# Substitutions in a minibinder for a mitochondrial translocase subunit

The target is a mitochondrial import inner membrane translocase subunit from Rozella allomycis.

Target sequence: MDLSSLDNEIKQEVALNINTLLVNRCITKPGVSVSKSEQLCLAKCTDRYLNAFQVVSTAFFSVAQQLQDMQDSEDVV

Starting binder sequence: SFFEKELADFLQEKLSEIVDKLIEVKDDPKEKEKVLKKEMEKLKKEAEEFIRKNGPKDGEDEYIDSVKELLDEVGVLLYPLV

This is the structural model for those sequences.
């Protein structure tokens, strides 16, 4: 599995999960128009989640790349 | 930005340590799963402590929850990579 394909799979799962996360944290009255406080909550939680995603994915892909490089070195003859 | 880089470096170091432990048991799927589960739970606690000590206080709980959820996904991805 190449790292580009893995990144896309993570992004797709994040997109599916972020909607549920935002509703659970920020929406108190479903079906009613979104209040100003709910809009601010949504913006903040979205920012926090996307920042967390960038940080965690950076760390993971660095380790995944190190693993790939180590495996490739062992295969050199 | 500075905190984000420090957290990424911290997580990278810890994940590398977990990978080393998984390599030691990669031929035993039951032990590999057990070690992975244990080490990822430990990492979530360490990440929470790191964020509470060093991170922004506004939205701290939401940030910690998001990091923990994403680390669960990292564990799922690490298993087949090792």
């Amino acid at each position: 599995m190449d790292l580009s394909s893995l990144d896309n799979e993570i992004k797709q799962e994040v997109a599916l999960n972020i909607n549920t996360l935002l509703v659970n944290r920020c929406i108190t009255k479903p079906g009613v128009s979104v209040s100003k406080s709910e809009q601010l909550c949504l913006a903040k939680c979205t920012d926090r989640y996307l920042n967390a995603f960038q940080v965690v994915s950076t760390a993971f892909f660095s380790v995944a790349q190190q693993l790939q490089d180590m495996q490739d070195s062992e295969d050199v003859v | 930005s500075f905190f984000e880089k420090e957290l990424a470096d911290f997580l990278q170091e810890k994940l590398s340590e977990i990978v080393d432990k998984l390599i030691e048991v990669k031929d035993d799927p039951k032990e590999k799963e057990k070690v992975l589960k244990k080490e990822m739970e430990k990492l979530k606690k360490e990440a929470e402590e790191f964020i509470r000590k060093n991170g922004p206080k506004d939205g701290e709980d939401e940030y910690i929850d998001s990091v923990k959820e994403l680390l669960d996904e990292v564990g799922v991805l690490l298993y087949p990579l090792v």

All structures and binding changes described here were computed by a predictive model rather than measured.

## 1. A8E

A8E, in the binder's first helix, left predicted affinity about the same. Alanine had only grazed target V55, T58 and A59, whereas the longer glutamate rested against T58. It found no charged partner, which may explain why the extra reach earned nothing. The starting design remained the best so far.

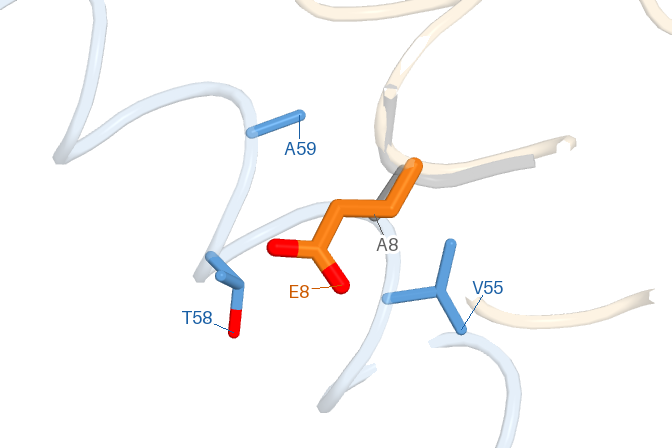
Binder A8E beside target V55, T58 and A59, with the old side chain gray, the new one orange and target residues blue. Here and below, any dashes link polar atoms that lie close in one sampled model; the description keeps to bonds found in a majority of the models.

## 2. Q12Y

Q12Y made no appreciable difference to predicted binding and was set aside. One turn further along the first helix, glutamine had lain against target A59 and S62. Tyrosine touched S62 and V63 and hydrogen-bonded to Q66, apparently an even trade.

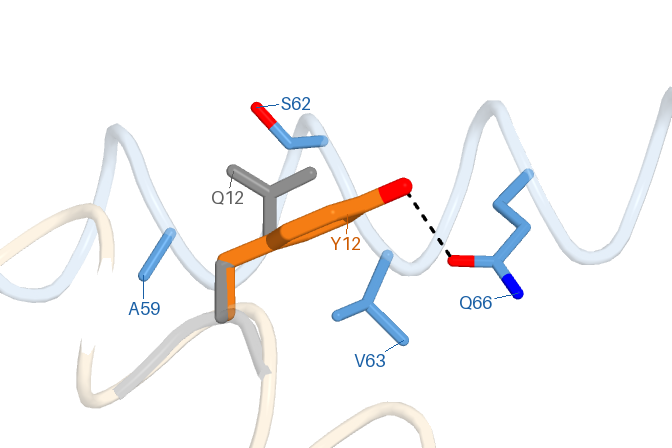
Binder Q12Y with target A59, S62, V63 and Q66.

## 3. S16R and L77E

With S16R and L77E together, predicted affinity held steady, and neither was kept. Arginine preserved serine's hydrogen bond to target Q66. In the third helix, leucine had packed against target L6, I10 and F60, but glutamate retained only F60, which neighbouring binder L78 stopped touching. The contacts do not explain why losing this hydrophobic packing cost so little.

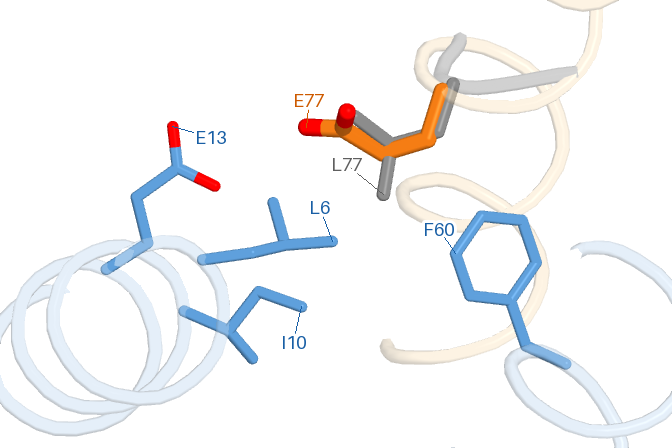
Binder L77E with target L6, I10, E13 and F60.

## 4. D58W

Predicted affinity rose with D58W, in the loop before the binder's third helix. Aspartate had formed a salt bridge and a backbone hydrogen bond with target R48. Tryptophan gave these up and lay against K44, D47 and R48, while binder E62 gained contact with K44.

Lysine and arginine have long hydrocarbon stems beneath their charged tips. Covering these with a broad ring was probably worth more than a salt bridge exposed to water. This became the best design so far.

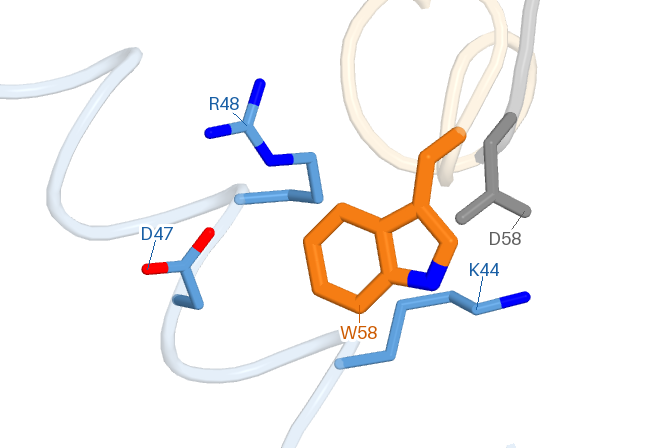
Binder D58W with target K44, D47 and R48.

## 5. L11F

Adding L11F, in the first helix, left predicted binding essentially unchanged, so leucine stayed. Phenylalanine extended leucine's contact with target V56 to include V55, and binder Q12 gained a hydrogen bond to S62. However, Q12 lost contact with target A59, and binder V67 with A52, so gains and losses may have cancelled.

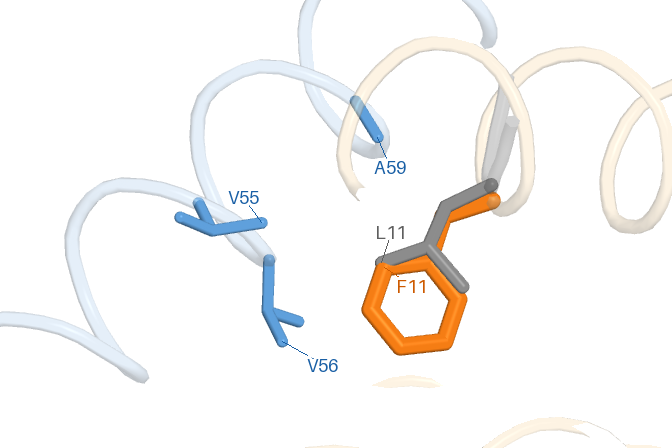
Binder L11F with target V55, V56 and A59.

## 6. V67M and L77W

The third-helix pair V67M and L77W was predicted to boost binding. Methionine touched target A52 and V56, as valine had. Leucine 77 had contacted only F60 in the preceding best design, whereas tryptophan reached both I10 and F60, although binder V74 lost its F60 contact.

A large ring spanning hydrophobic target residues is a plausible source of the gain, but flexible methionine could also have fitted better, and their contributions were not separated. Both joined D58W in the best design so far.

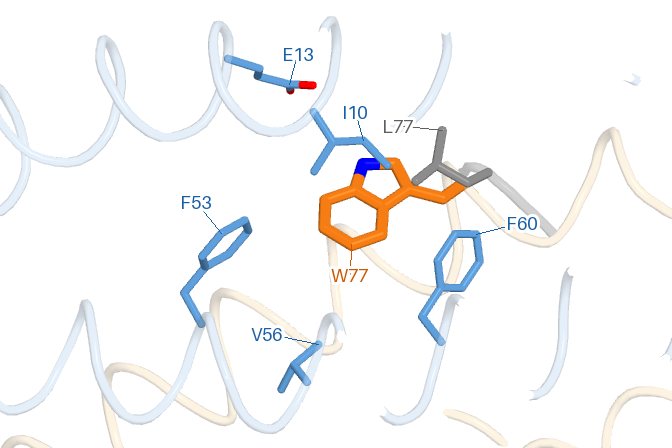
Binder L77W with target I10, E13, F53, V56 and F60.

## 7. A8E

On this new background, A8E had no clear effect on predicted affinity. Glutamate again replaced alanine's glancing contacts with packing against target T58, and binder Q12 gained a hydrogen bond to S62. These additions seemed to matter little, and alanine was retained.

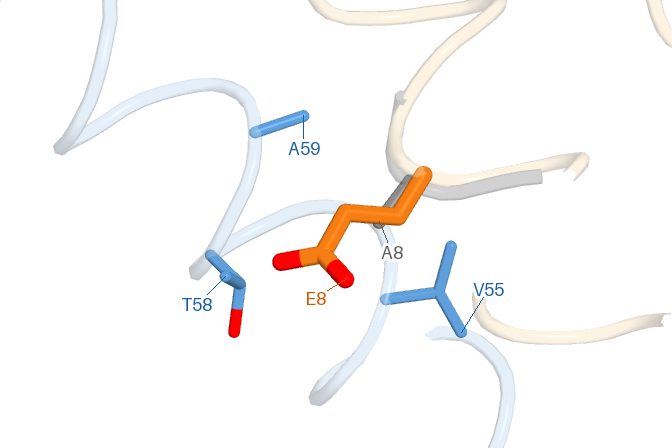
Binder A8E with target V55, T58 and A59.

## 8. Q12W and Y79F

Combining Q12W with Y79F produced similar predicted binding, and neither was carried forward. Tryptophan kept glutamine's contacts with target A59 and S62 and added packing and a hydrogen bond at Q66, while binder V19 gained contact with V63. Position 79, in the third helix, had no lasting target contact with either ring. As with tyrosine, a bigger side chain at 12 brought no evident advantage.

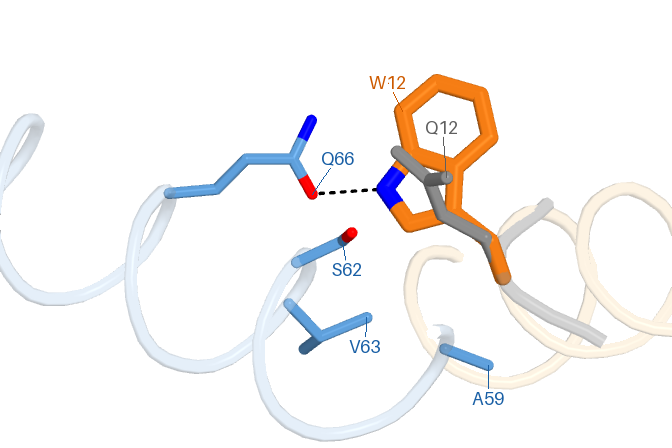
Binder Q12W with target A59, S62, V63 and Q66.

## 9. W58D and W77L

Predicted affinity fell sharply with W58D and W77L, which restored both starting residues while leaving M67. Aspartate exchanged the ring's packing on target K44, D47 and R48 for a salt bridge to K44 and a backbone hydrogen bond to R48. Leucine kept tryptophan's partners, I10 and F60, and added L6. Among other shifts, binder E4 lost its hold on target N51, and binder E62 on K44.

Leucine's longer list of partners was a reminder that touching more residues need not mean fitting better. The loss could not be divided between the reversions, but it suggested that M67 alone could not sustain the gains. Both tryptophans stayed.

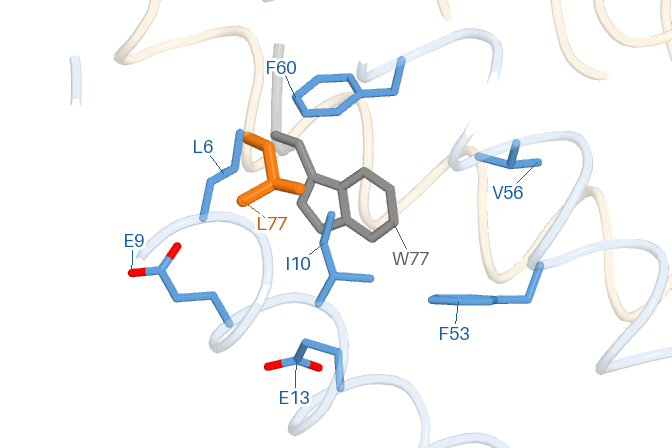
Binder W77L with target L6, E9, I10, E13, F53, V56 and F60.

## 10. E24A

E24A was neutral for predicted binding and was not adopted. Neither glutamate nor alanine at this first-helix position made steady contact with the target, so removing the charge presumably disturbed little at the interface.

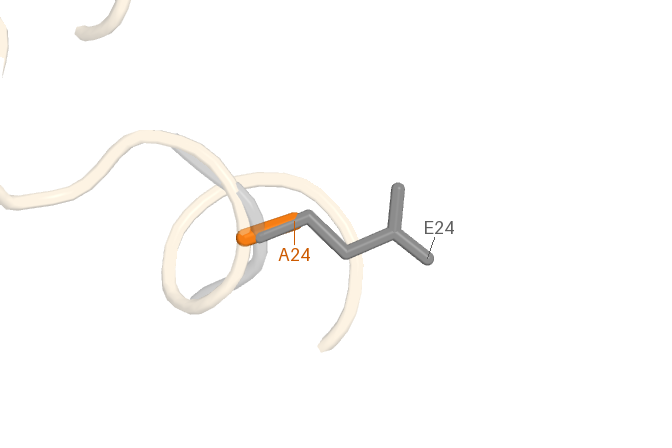
Binder E24A, with no target residue near enough to be drawn.

## 11. E24A and E49K

Pairing E24A with E49K, a charge reversal in the second helix, left predicted affinity level. Neither position engaged the target consistently before or after. A salt bridge appeared elsewhere, between binder E69 and target R25, without apparent benefit. The best design so far was unchanged.

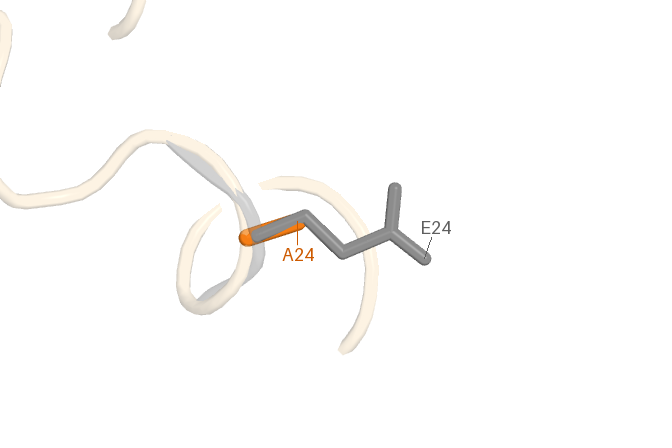
Binder E24A, which had no target residue within drawing range.

## 12. A8E and Q12W

Together, A8E and Q12W yielded no real change in predicted binding and were dropped. Glutamate leaned on target T58, which alanine had only brushed. Tryptophan moved the packing at 12 from A59 and S62 to S62, V63 and Q66. It hydrogen-bonded to Q66 while binder S16 lost that bond, so one partner may simply have replaced another.

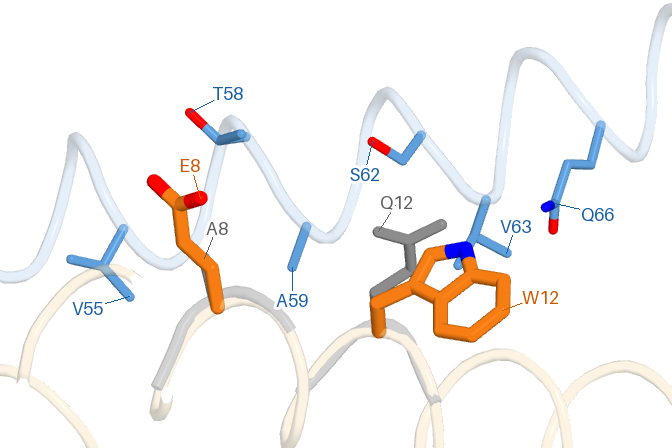
Binder Q12W and A8E with target V55, T58, A59, S62, V63 and Q66.

## 13. A8E and S16K

Predicted affinity also stayed put with A8E and S16K, and neither was retained. Glutamate made firmer contact than alanine with target T58 and A59. Lysine kept serine's hydrogen bond to Q66 and added contact with V63, while binder Q12 left A59 and bonded to S62. This stretch of the first helix seemed to accept several roughly equivalent arrangements.

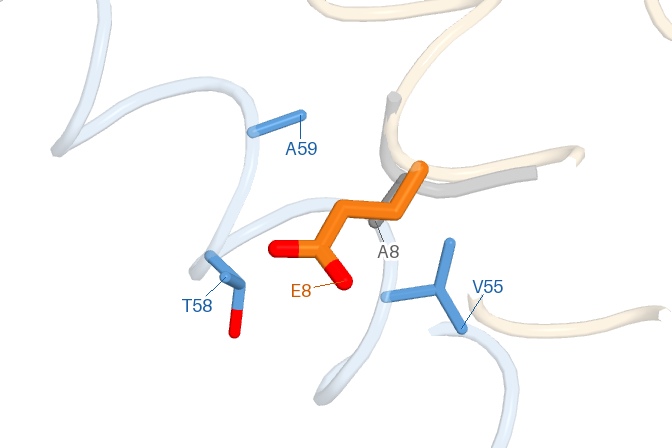
Binder A8E with target V55, T58 and A59.

## 14. L15M and L70I

L15M with L70I was predicted to diminish binding, so both leucines stayed. In the first helix, methionine added target F60 to leucine's contact with A59. In the middle of the third helix, isoleucine touched the same residues as leucine: target Y49, A52, F53 and V56. Binder L71, P80 and L81 even gained contacts. The contacts therefore did not account for the decline, and either substitution could have caused it.

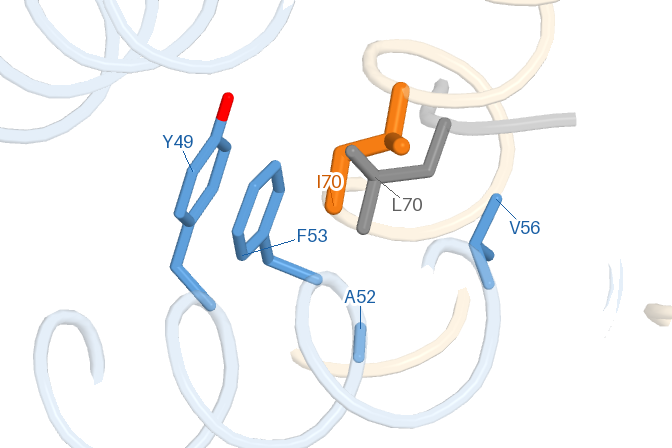
Binder L70I with target Y49, A52, F53 and V56.

## 15. L7V and L70I

When L7V accompanied L70I, predicted affinity fell, and the pair was rejected. Valine, early in the first helix, still touched target V55, and isoleucine again kept all of leucine's partners. L70I was common to this decline and the previous one, hinting that side-chain shape mattered there, although L7V may have contributed.

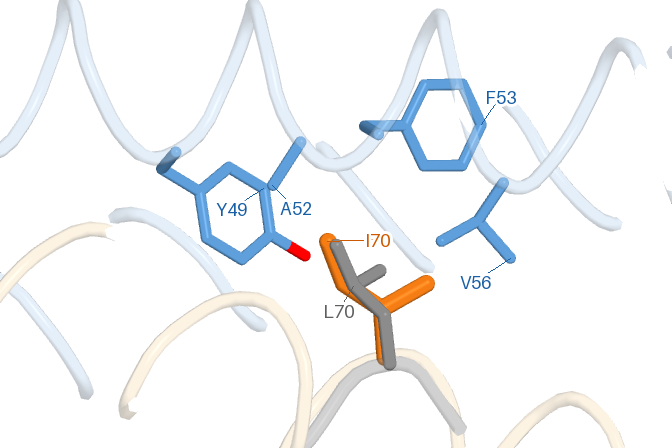
Binder L70I among target Y49, A52, F53 and V56.

## 16. L70V

L70V on its own was predicted to diminish binding. The shorter valine kept target Y49, F53 and V56 but lost A52, and new contacts from binder E69, L71 and L81 did not compensate.

This design isolated position 70. Valine and isoleucine both branch next to the backbone, which suits a helix less well and places their bulk differently. Leucine, branching one carbon further out, probably filled this hydrophobic patch better, and it was kept.

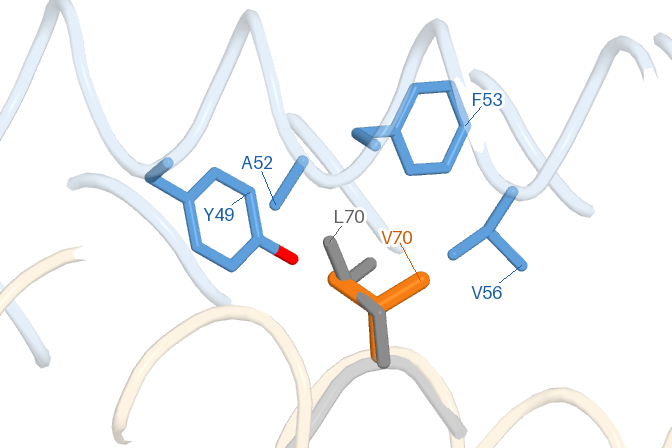
Binder L70V with target Y49, A52, F53 and V56.

## 17. E4R and E62S

E4R and E62S together lowered predicted affinity and were discarded. Near the binder's N-terminus, arginine kept glutamate's packing on target N51 and V55 but hydrogen-bonded to Q54 instead of N51. Early in the third helix, E62 had lain against target K44, C45 and R48, whereas serine reached only R48. Lost coverage or a more positive charge near this basic patch could explain the fall, but neither substitution was tested alone.

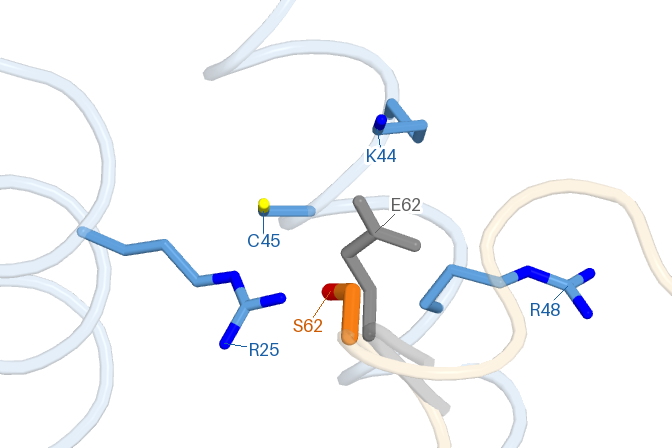
Binder E62S with target R25, K44, C45 and R48.

## The best design overall

Design 6, carrying D58W, V67M and L77W, was the best overall. Its predicted binding was far stronger than that of the starting design, and its interface was modelled with confidence.

Final binder sequence: SFFEKELADFLQEKLSEIVDKLIEVKDDPKEKEKVLKKEMEKLKKEAEEFIRKNGPKWGEDEYIDSMKELLDEVGVWLYPLV

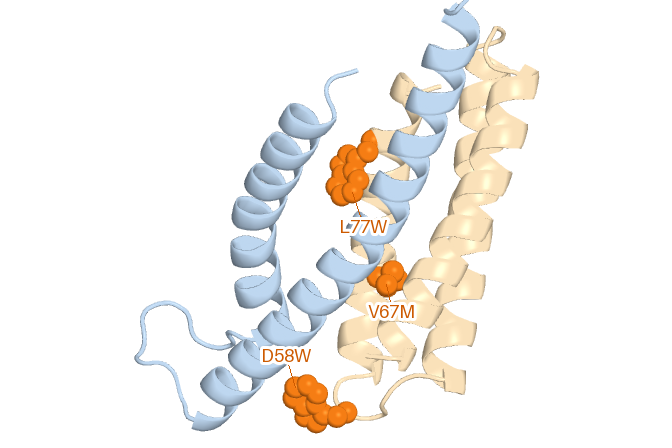
The final complex, with the target pale blue, the binder pale orange and side chains that differ from the start shown as orange spheres.

## What this target wants from a binder

The predictions favored a hydrophobic centre with a large aromatic residue toward each end. Binder W58, covering target K44, D47 and R48, was the only gain traced to a single substitution. W77 against target I10 and F60, and M67 against A52 and V56, were favored as a pair. Between the tryptophans, position 70 preferred leucine against target Y49, A52, F53 and V56.

Hydrophobic binder residues L7, L11, L15, L78 and L81 extended this surface, and Y63 added packing and a hydrogen bond to target N51, although most were never varied alone. Glutamates at 4 and 62, facing target N51 and the K44–R48 patch respectively, were better kept than replaced together. Positions 8, 12 and 16 tolerated larger side chains without gain, and 24, 49 and 79 offered no steady contact.

The predictions argued against removing both tryptophans, against valine and probably isoleucine at 70, and against assuming that an extra salt bridge or hydrogen bond would strengthen binding.